Mutating a minibinder against the RelE endonuclease

Our target is RelE, the mRNA-degrading endonuclease of the RelBE toxin-antitoxin system from Mucilaginibacter.

Target sequence: MNNRVEVSPEFIRDIKPLAKKYHSLKESVDNLQRQLIENPFLGDSYGSGIFKVRLADKSKGGGKSGGVRVLYYHLEKTSTGIVILLTNIYTKSELGTISKKDAVKQLDDIIREYKSDNVVKNGW

Starting minibinder: MEKKMPIKYKGQTIDVTVYRLDDDYYRVNYKYNGKERSLEAFPSSPPTLEKLVEMFVIMEIIKEE

Co-folded model of the target and the binder:
Amino acid sequence: MNNRVEVSPEFIRDIKPLAKKYHSLKESVDNLQRQLIENPFLGDSYGSGIFKVRLADKSKGGGKSGGVRVLYYHLEKTSTGIVILLTNIYTKSELGTISKKDAVKQLDDIIREYKSDNVVKNGW
Amino acid sequence: MEKKMPIKYKGQTIDVTVYRLDDDYYRVNYKYNGKERSLEAFPSSPPTLEKLVEMFVIMEIIKEE
């Protein structure tokens, strides 16, 4: 199985305001992408190929963490593996949980922007 | 093996150089506001490397602001 993780421009926009508040967030996201390679079904299914997974918030300590959530989508399923697209990252605080309807509604735009950014790929 | 990946942030171009130390282990060096910094990344796929590097560098810069 040769799964891979891709990052959408929307995910990058979502993570910027969180990076200042959650100092361990880079490590948590790096760890998540590795976990998804091993298990592309982490978290709870939102339906329509969308999943939600909770990240530990090490930057706050103690027991009062707002928690960080990541939405991801199975962009492609092939005989060799799944392409996982990270679409959103958010806290459950004032936004609560992104509804399934809103996640599905946003998804086409997120995918379109992602594909536009990756039209020209320069490899190693 | 190294690759240059300049990144734009807040109107600045950030000089970023990525060194592949192993198949799944990268060192990312960058210079921002006269200071040289580095971070490590463990990307699972070469096609995602540029976006992961960009995101991680921006996140580290934001943490210091």

Every structure here is computed, and every verdict on binding is a prediction from a modeled interface, not a measurement.

We begin by giving the binder p.Lys51Val + p.Phe56Arg, and predicted affinity is lower than at the start. Binder Lys51 forms a salt bridge with target Asp117, while Phe56 rests against target Lys26, Val29 and Asp30. The mutant gives up both a charge and an aromatic ring, and the model cannot place it reliably.

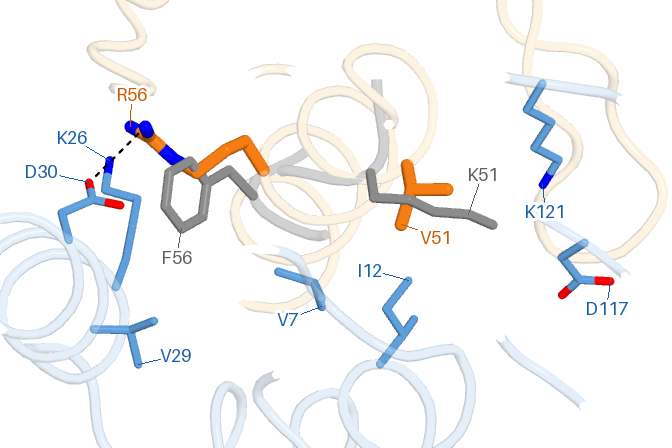
Here are p.Phe56Arg and p.Lys51Val near target Lys26, Val29, Asp30 and Asp117, with old side chains gray, new ones orange and target residues blue. Here and below, any dashes link polar atoms that lie close in one sampled model; the text goes by what most predictions agree on, which may be fewer bonds.

Again from the start, p.Phe56Leu + p.Met59Leu comes out behind in the prediction. The original Met59 reaches target Ile15, Ala19, Leu25 and Lys26. Both replacements are hydrophobic, yet the binding position becomes uncertain, so shape may matter as well as greasiness.

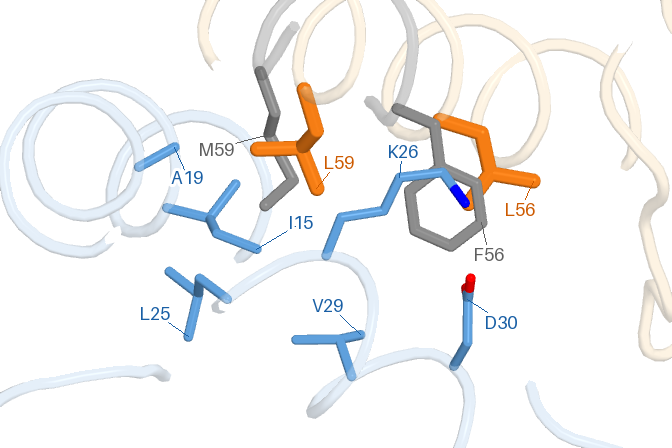
This shows p.Met59Leu and p.Phe56Leu beside target Ile15, Ala19, Leu25 and Val29.

With p.Pro47Arg + p.Ile62Val, predicted affinity is higher, and this becomes the current lead. Pro47 only grazes target Glu6, while Arg47 sits near target Arg4, a like charge. Where Ile62 covers target Lys16, Ala19 and Lys20, valine keeps just Lys20. Binder Ser44 picks up target Arg4, but other contacts disappear, and the gain has no clear explanation.

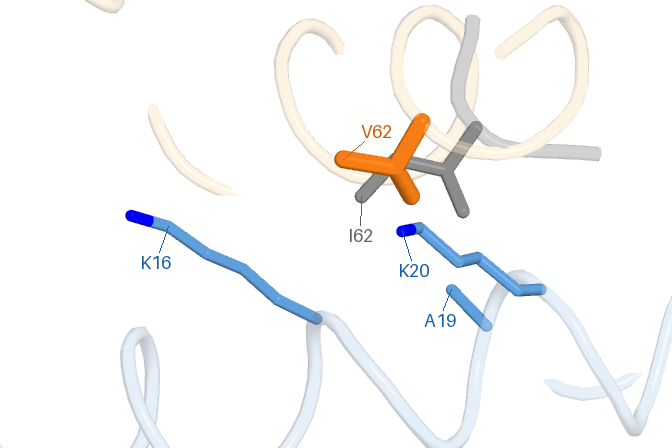
Here p.Ile62Val faces target Lys16, Ala19 and Lys20.

Adding p.Lys3Arg + p.Leu52Arg puts the mutant far behind in the prediction, with no dependable placement. In the lead, Lys3 hydrogen-bonds to the target's Gly123 backbone and leans on Trp124, while Leu52 just brushes target Gln33. Perhaps position 52 has little room for a long, charged side chain.

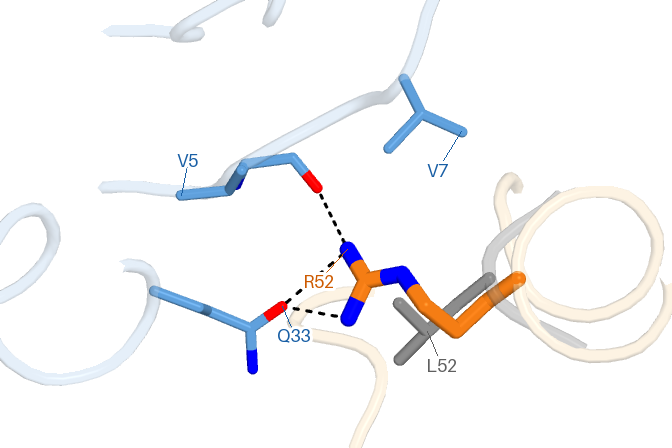
We see p.Leu52Arg near target Val5, Val7 and Gln33.

For p.Leu39Met + p.Glu40Ser + p.Ser45Ala, predicted affinity is much lower. Leu39 and the backbone of Glu40, both in a binder strand, engage target Lys26, and Ser45 touches target Arg4. The mutant's arrangement is uncertain, so we cannot tell which contact suffers.

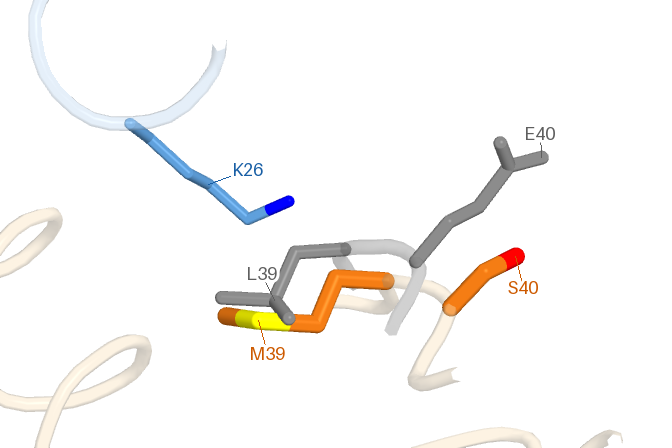
Target Lys26 appears with p.Glu40Ser and p.Leu39Met.

The pair p.Leu39Glu + p.Phe42Trp comes out behind in the prediction. Glu39 still lies against target Lys26, though without a salt bridge, and Trp42 keeps the backbone hydrogen bond to target Gln33. The new charge and larger ring seem to buy nothing, while binder Ser45 loses target Arg4.

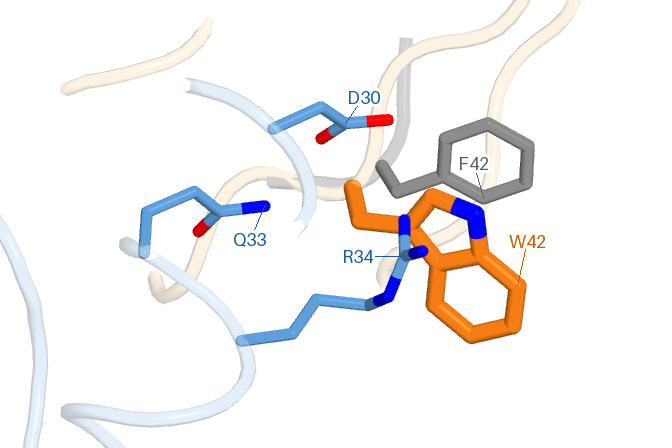
This is p.Phe42Trp beside target Asp30, Gln33 and Arg34.

Next comes p.Leu52Lys + p.Glu54Met, and predicted affinity is far lower, with no trustworthy docking. These binder helix positions originally only skim target Gln33 and Ile12, respectively. Both positive replacements for Leu52 accompany large losses, suggesting it should stay nonpolar, though neither is tested alone.

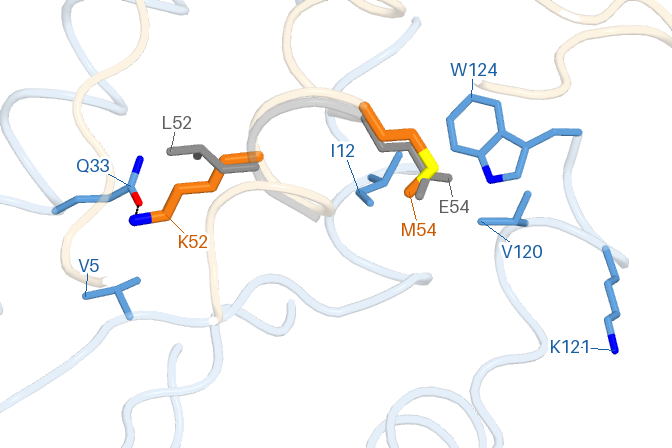
Here are p.Leu52Lys and p.Glu54Met among target Val5, Ile12, Gln33 and Lys121.

With p.Lys51Asn + p.Met55Leu, the design falls behind in the prediction. Leu55 keeps methionine's contacts with target Val7, Phe11, Ile12 and Ile15. The short, neutral Asn51, however, loses the salt bridge to target Asp117 and only grazes Ile12, which makes it the likelier cause.

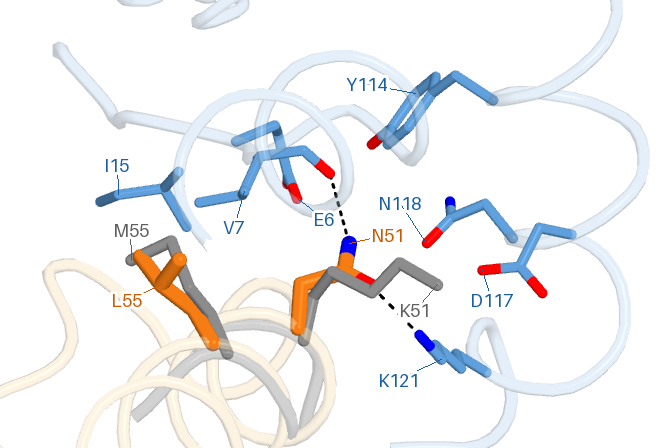
We see p.Met55Leu and p.Lys51Asn near target Val7, Ile15 and Asp117.

Predicted affinity for p.Glu40Ile + p.Lys51Arg is much lower. Arginine could in principle still pair with target Asp117, and Glu40 bonds to target Lys26 through its backbone, which isoleucine shares. Yet the model finds no reliable placement, and the old contacts do not tell us why.

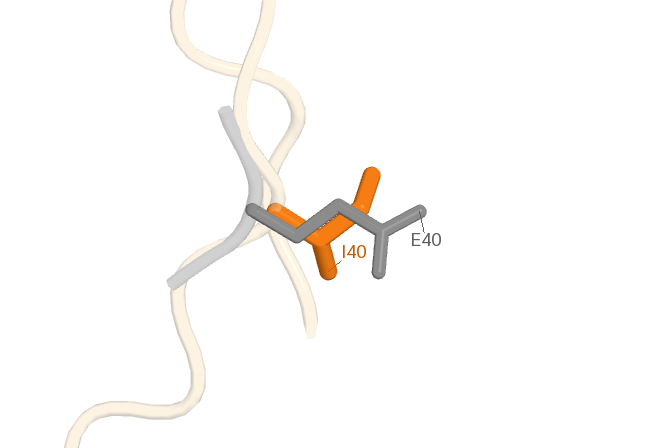
This shows p.Glu40Ile, with the mutant laid onto the earlier pose and no target residue close enough to draw.

The mutant p.Glu40Val + p.Glu50Gln lands far behind in the prediction, again without a settled position. The lead's Glu50 lies against target Lys121, and glutamine removes its charge. Serine, isoleucine and valine at 40 all accompany large losses, so the glutamate may matter beyond its backbone bond, although it never changes alone.

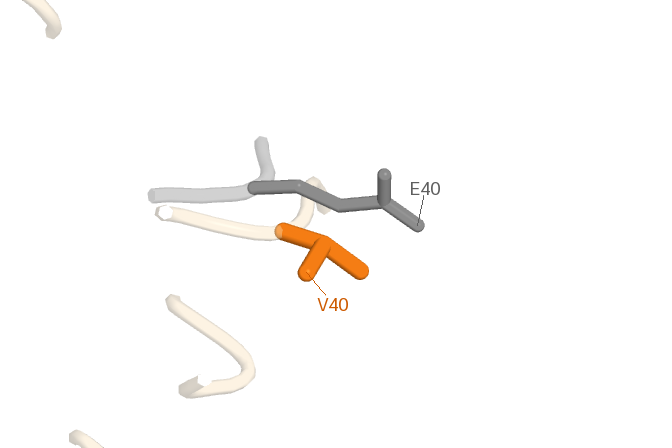
Here is p.Glu40Val, with the mutant overlaid on the earlier pose and no target residue near enough to show.

For p.Thr48Ala + p.Lys63Leu, predicted affinity is lower. Ala48 retains only a trace of threonine's contact with target Glu6. Lys63 hydrogen-bonds to the backbone of target His23, which a leucine side chain cannot do, and Leu63 meets target Ile15 and Lys26 instead. The binder shifts, perhaps for want of that anchor, and its Glu40 and Ser44 lose their bonds to target Lys26 and Val5.

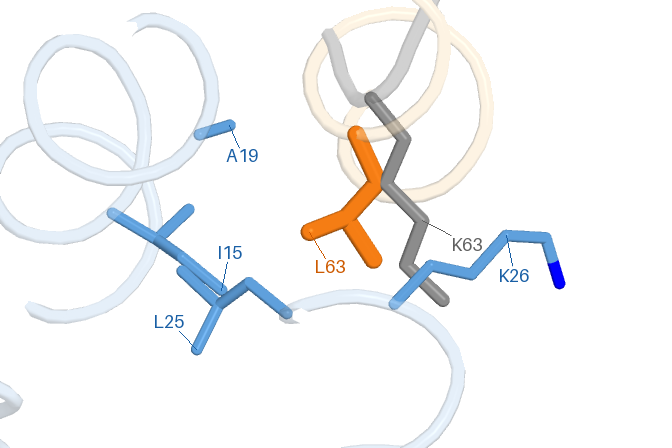
With the old binder laid onto the new pose, p.Lys63Leu appears near target Ile15, Leu25 and Lys26.

Now p.Lys3Ile + p.Met55Leu + p.Met59Leu comes out far behind in the prediction. Ile3 lets go of target Gly123 and Trp124, and Leu55 loses target Val7 and Ile12, while Leu59 keeps methionine's partners. Binder Lys63 also loses its bond to target His23, so the cost may be spread across the interface.

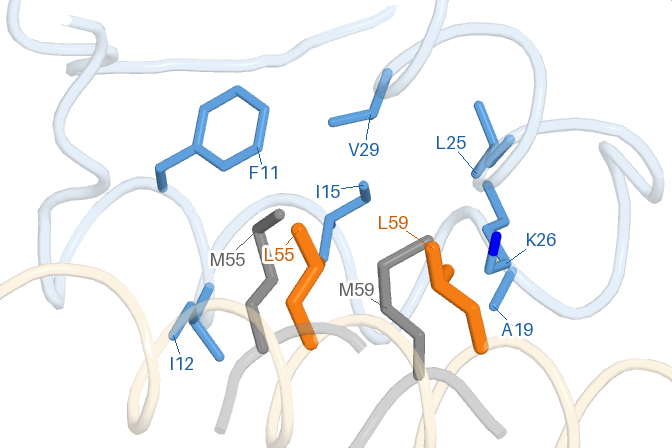
This shows p.Met59Leu and p.Met55Leu against target Phe11, Ile12, Ile15 and Leu25.

With p.Leu39Lys + p.Arg47Glu, predicted affinity is far lower. Glutamate at 47 might be expected to relieve repulsion from target Arg4, but lysine at 39 puts a positive charge where leucine meets target Lys26. The placement is unreliable, so any such trade-off is conjecture.

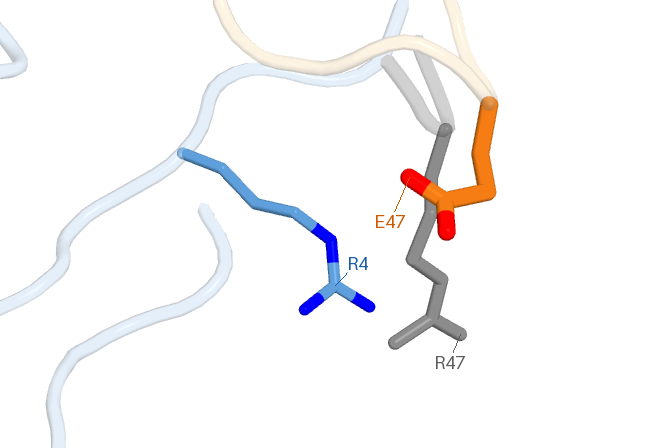
Target Arg4 is drawn beside p.Arg47Glu.

The combination p.Lys3His + p.Ile58Glu + p.Met59Leu trails in the prediction. Glu58 turns isoleucine's packing against target Lys16 into a salt bridge. But His3 has no lasting hold on the target, and Leu59 keeps only target Ile15. An exposed ion pair, competing with water, may not repay those losses.

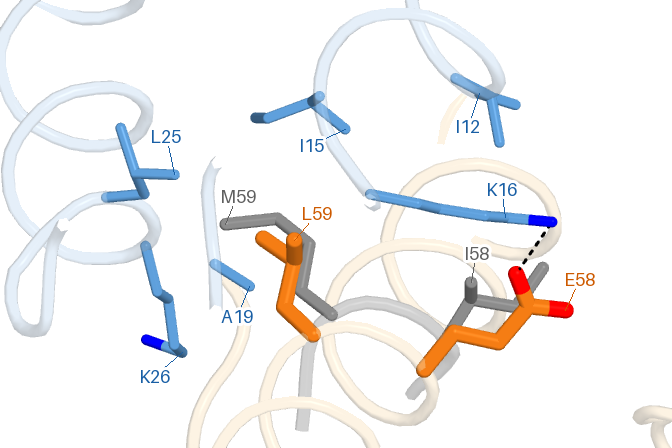
We see p.Met59Leu and p.Ile58Glu near target Ile15, Lys16, Ala19 and Leu25.

For p.Pro43Ala + p.Thr48Ala + p.Lys51Tyr, predicted affinity is much higher, making this the current lead. Tyr51 replaces the salt bridge to target Asp117 with a hydrogen bond, and spreads from target Ile12 across Val7, Ser8 and Pro9. A ring with a polar tip plausibly suits that mixed surface. Ala48 adds a backbone bond to target Glu6, while Ala43, like proline, only brushes target Gln33. Binder Phe42 gains contacts with target Asp30, Gln33 and Arg34, and Arg47 is no longer near target Arg4. The three mutations share the credit.

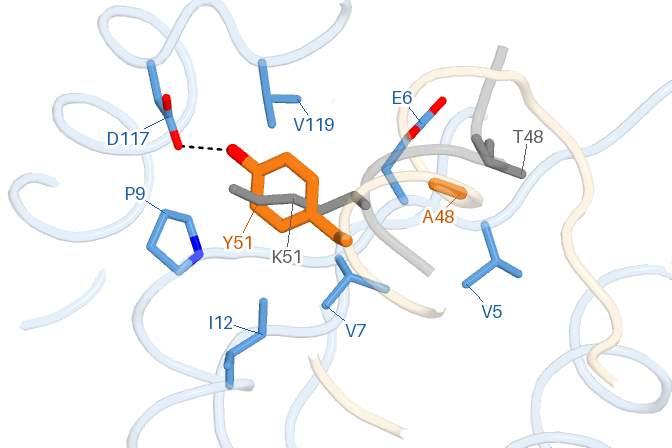
Here are p.Lys51Tyr and p.Thr48Ala with target Glu6, Val7, Pro9, Ile12 and Asp117.

On this new lead, p.Phe56Lys + p.Met59Leu comes out far behind in the prediction. Lys56 abandons the ring's packing against target Lys26, Val29 and Asp30 for a hydrogen bond to Gln33, and Leu59 loses target Ala19 and Leu25. The binder shifts and its strand releases target Lys26, suggesting that the original pair helps seat it.

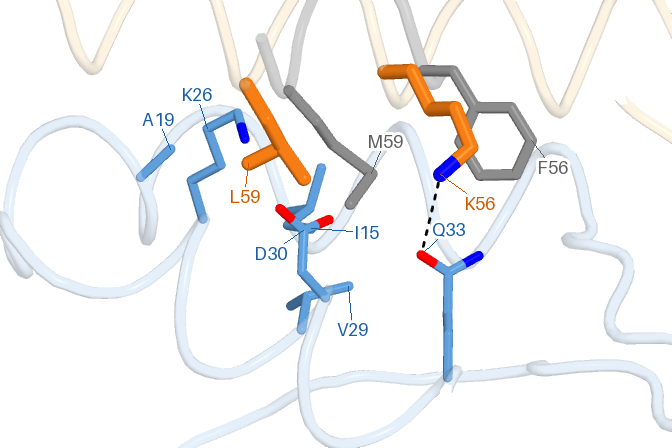
With the old binder overlaid on the new pose, p.Met59Leu and p.Phe56Lys appear near target Ile15, Lys26, Val29 and Gln33.

Predicted affinity is much lower for p.Arg20Gln + p.Ser44His + p.Pro46Arg. Gln20 loses a faint contact with target Trp124. His44 leaves serine's partners, target Arg4 and Val5, for Glu6, Tyr114 and Asn118. Arg46 engages target Gly123 and Trp124, which proline hardly reaches. These new contacts come with a displaced binder, whose strand loses its bonds to target Lys26 and Asp30.

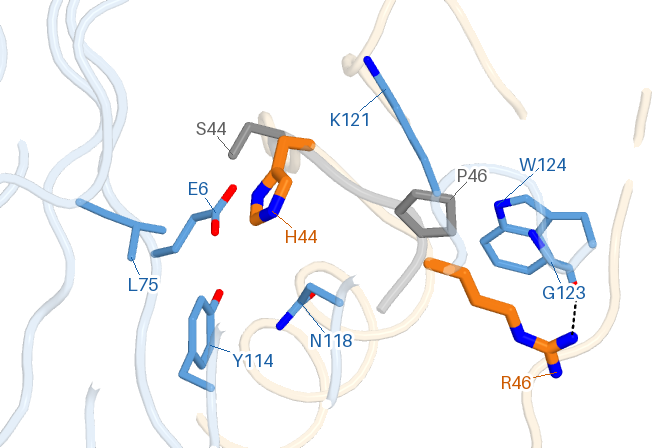
This shows p.Ser44His and p.Pro46Arg near target Glu6, Tyr114, Gly123 and Trp124, with the old binder laid onto the new pose.

With p.Glu2Ile + p.Ser44His, the mutant comes out behind in the prediction. Position 2 has no steady target contact either way, which points toward position 44. His44 touches target Arg4 and Ile37 but lacks serine's hydrogen bond to the Val5 backbone, and binder Phe42 loses target Ile37 and its bond to Asp30. Histidine may be too bulky for this loop.

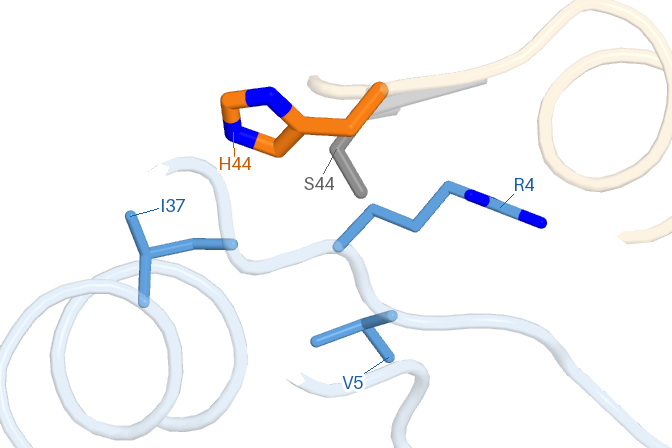
Here p.Ser44His sits by target Arg4, Val5 and Ile37.

The best design overall carries p.Pro43Ala + p.Pro47Arg + p.Thr48Ala + p.Lys51Tyr + p.Ile62Val. Its predicted affinity is far higher than the starting binder's, and its interface is modeled with confidence.

Final sequence: MEKKMPIKYKGQTIDVTVYRLDDDYYRVNYKYNGKERSLEAFASSPRALEYLVEMFVIMEIVKEE

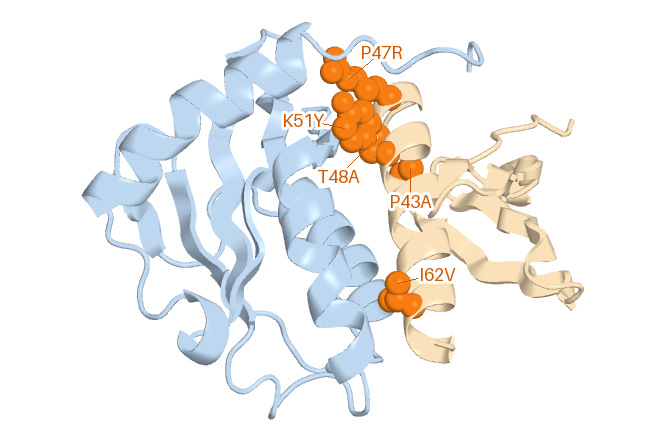
The whole final complex shows the target in pale blue, the binder in pale orange and side chains that differ from the start as orange spheres.

So what does this target want? Every mutant combines mutations, so lessons about single positions are inferences. The predictions favor a hydrophobic face on the binder helix: Leu52 against target Val7, Met55 against Phe11, Ile12 and Ile15, Phe56 against Lys26, Val29 and Asp30, and Met59 against Ile15, Ala19 and Leu25. Beside it, they favor tyrosine at 51, covering target Val7, Pro9 and Ile12 while bonding to Asp117.

Around that core, they favor keeping the binder's strand, Leu39, Glu40 and Phe42, along target Lys26, Asp30 and Gln33. Small Ser44 and Ala48 bond to the target's Val5 and Glu6, Lys63 to its His23 backbone, and Lys3, Arg47 and Glu50 reach toward its C-terminal end.

The predictions argue against positive charge at 52 or 56, charge at 39, leucine for either core methionine, histidine at 44 and replacing Glu40. They also disfavor gaining a new hydrogen bond or salt bridge at the price of core packing or the strand's anchoring bonds.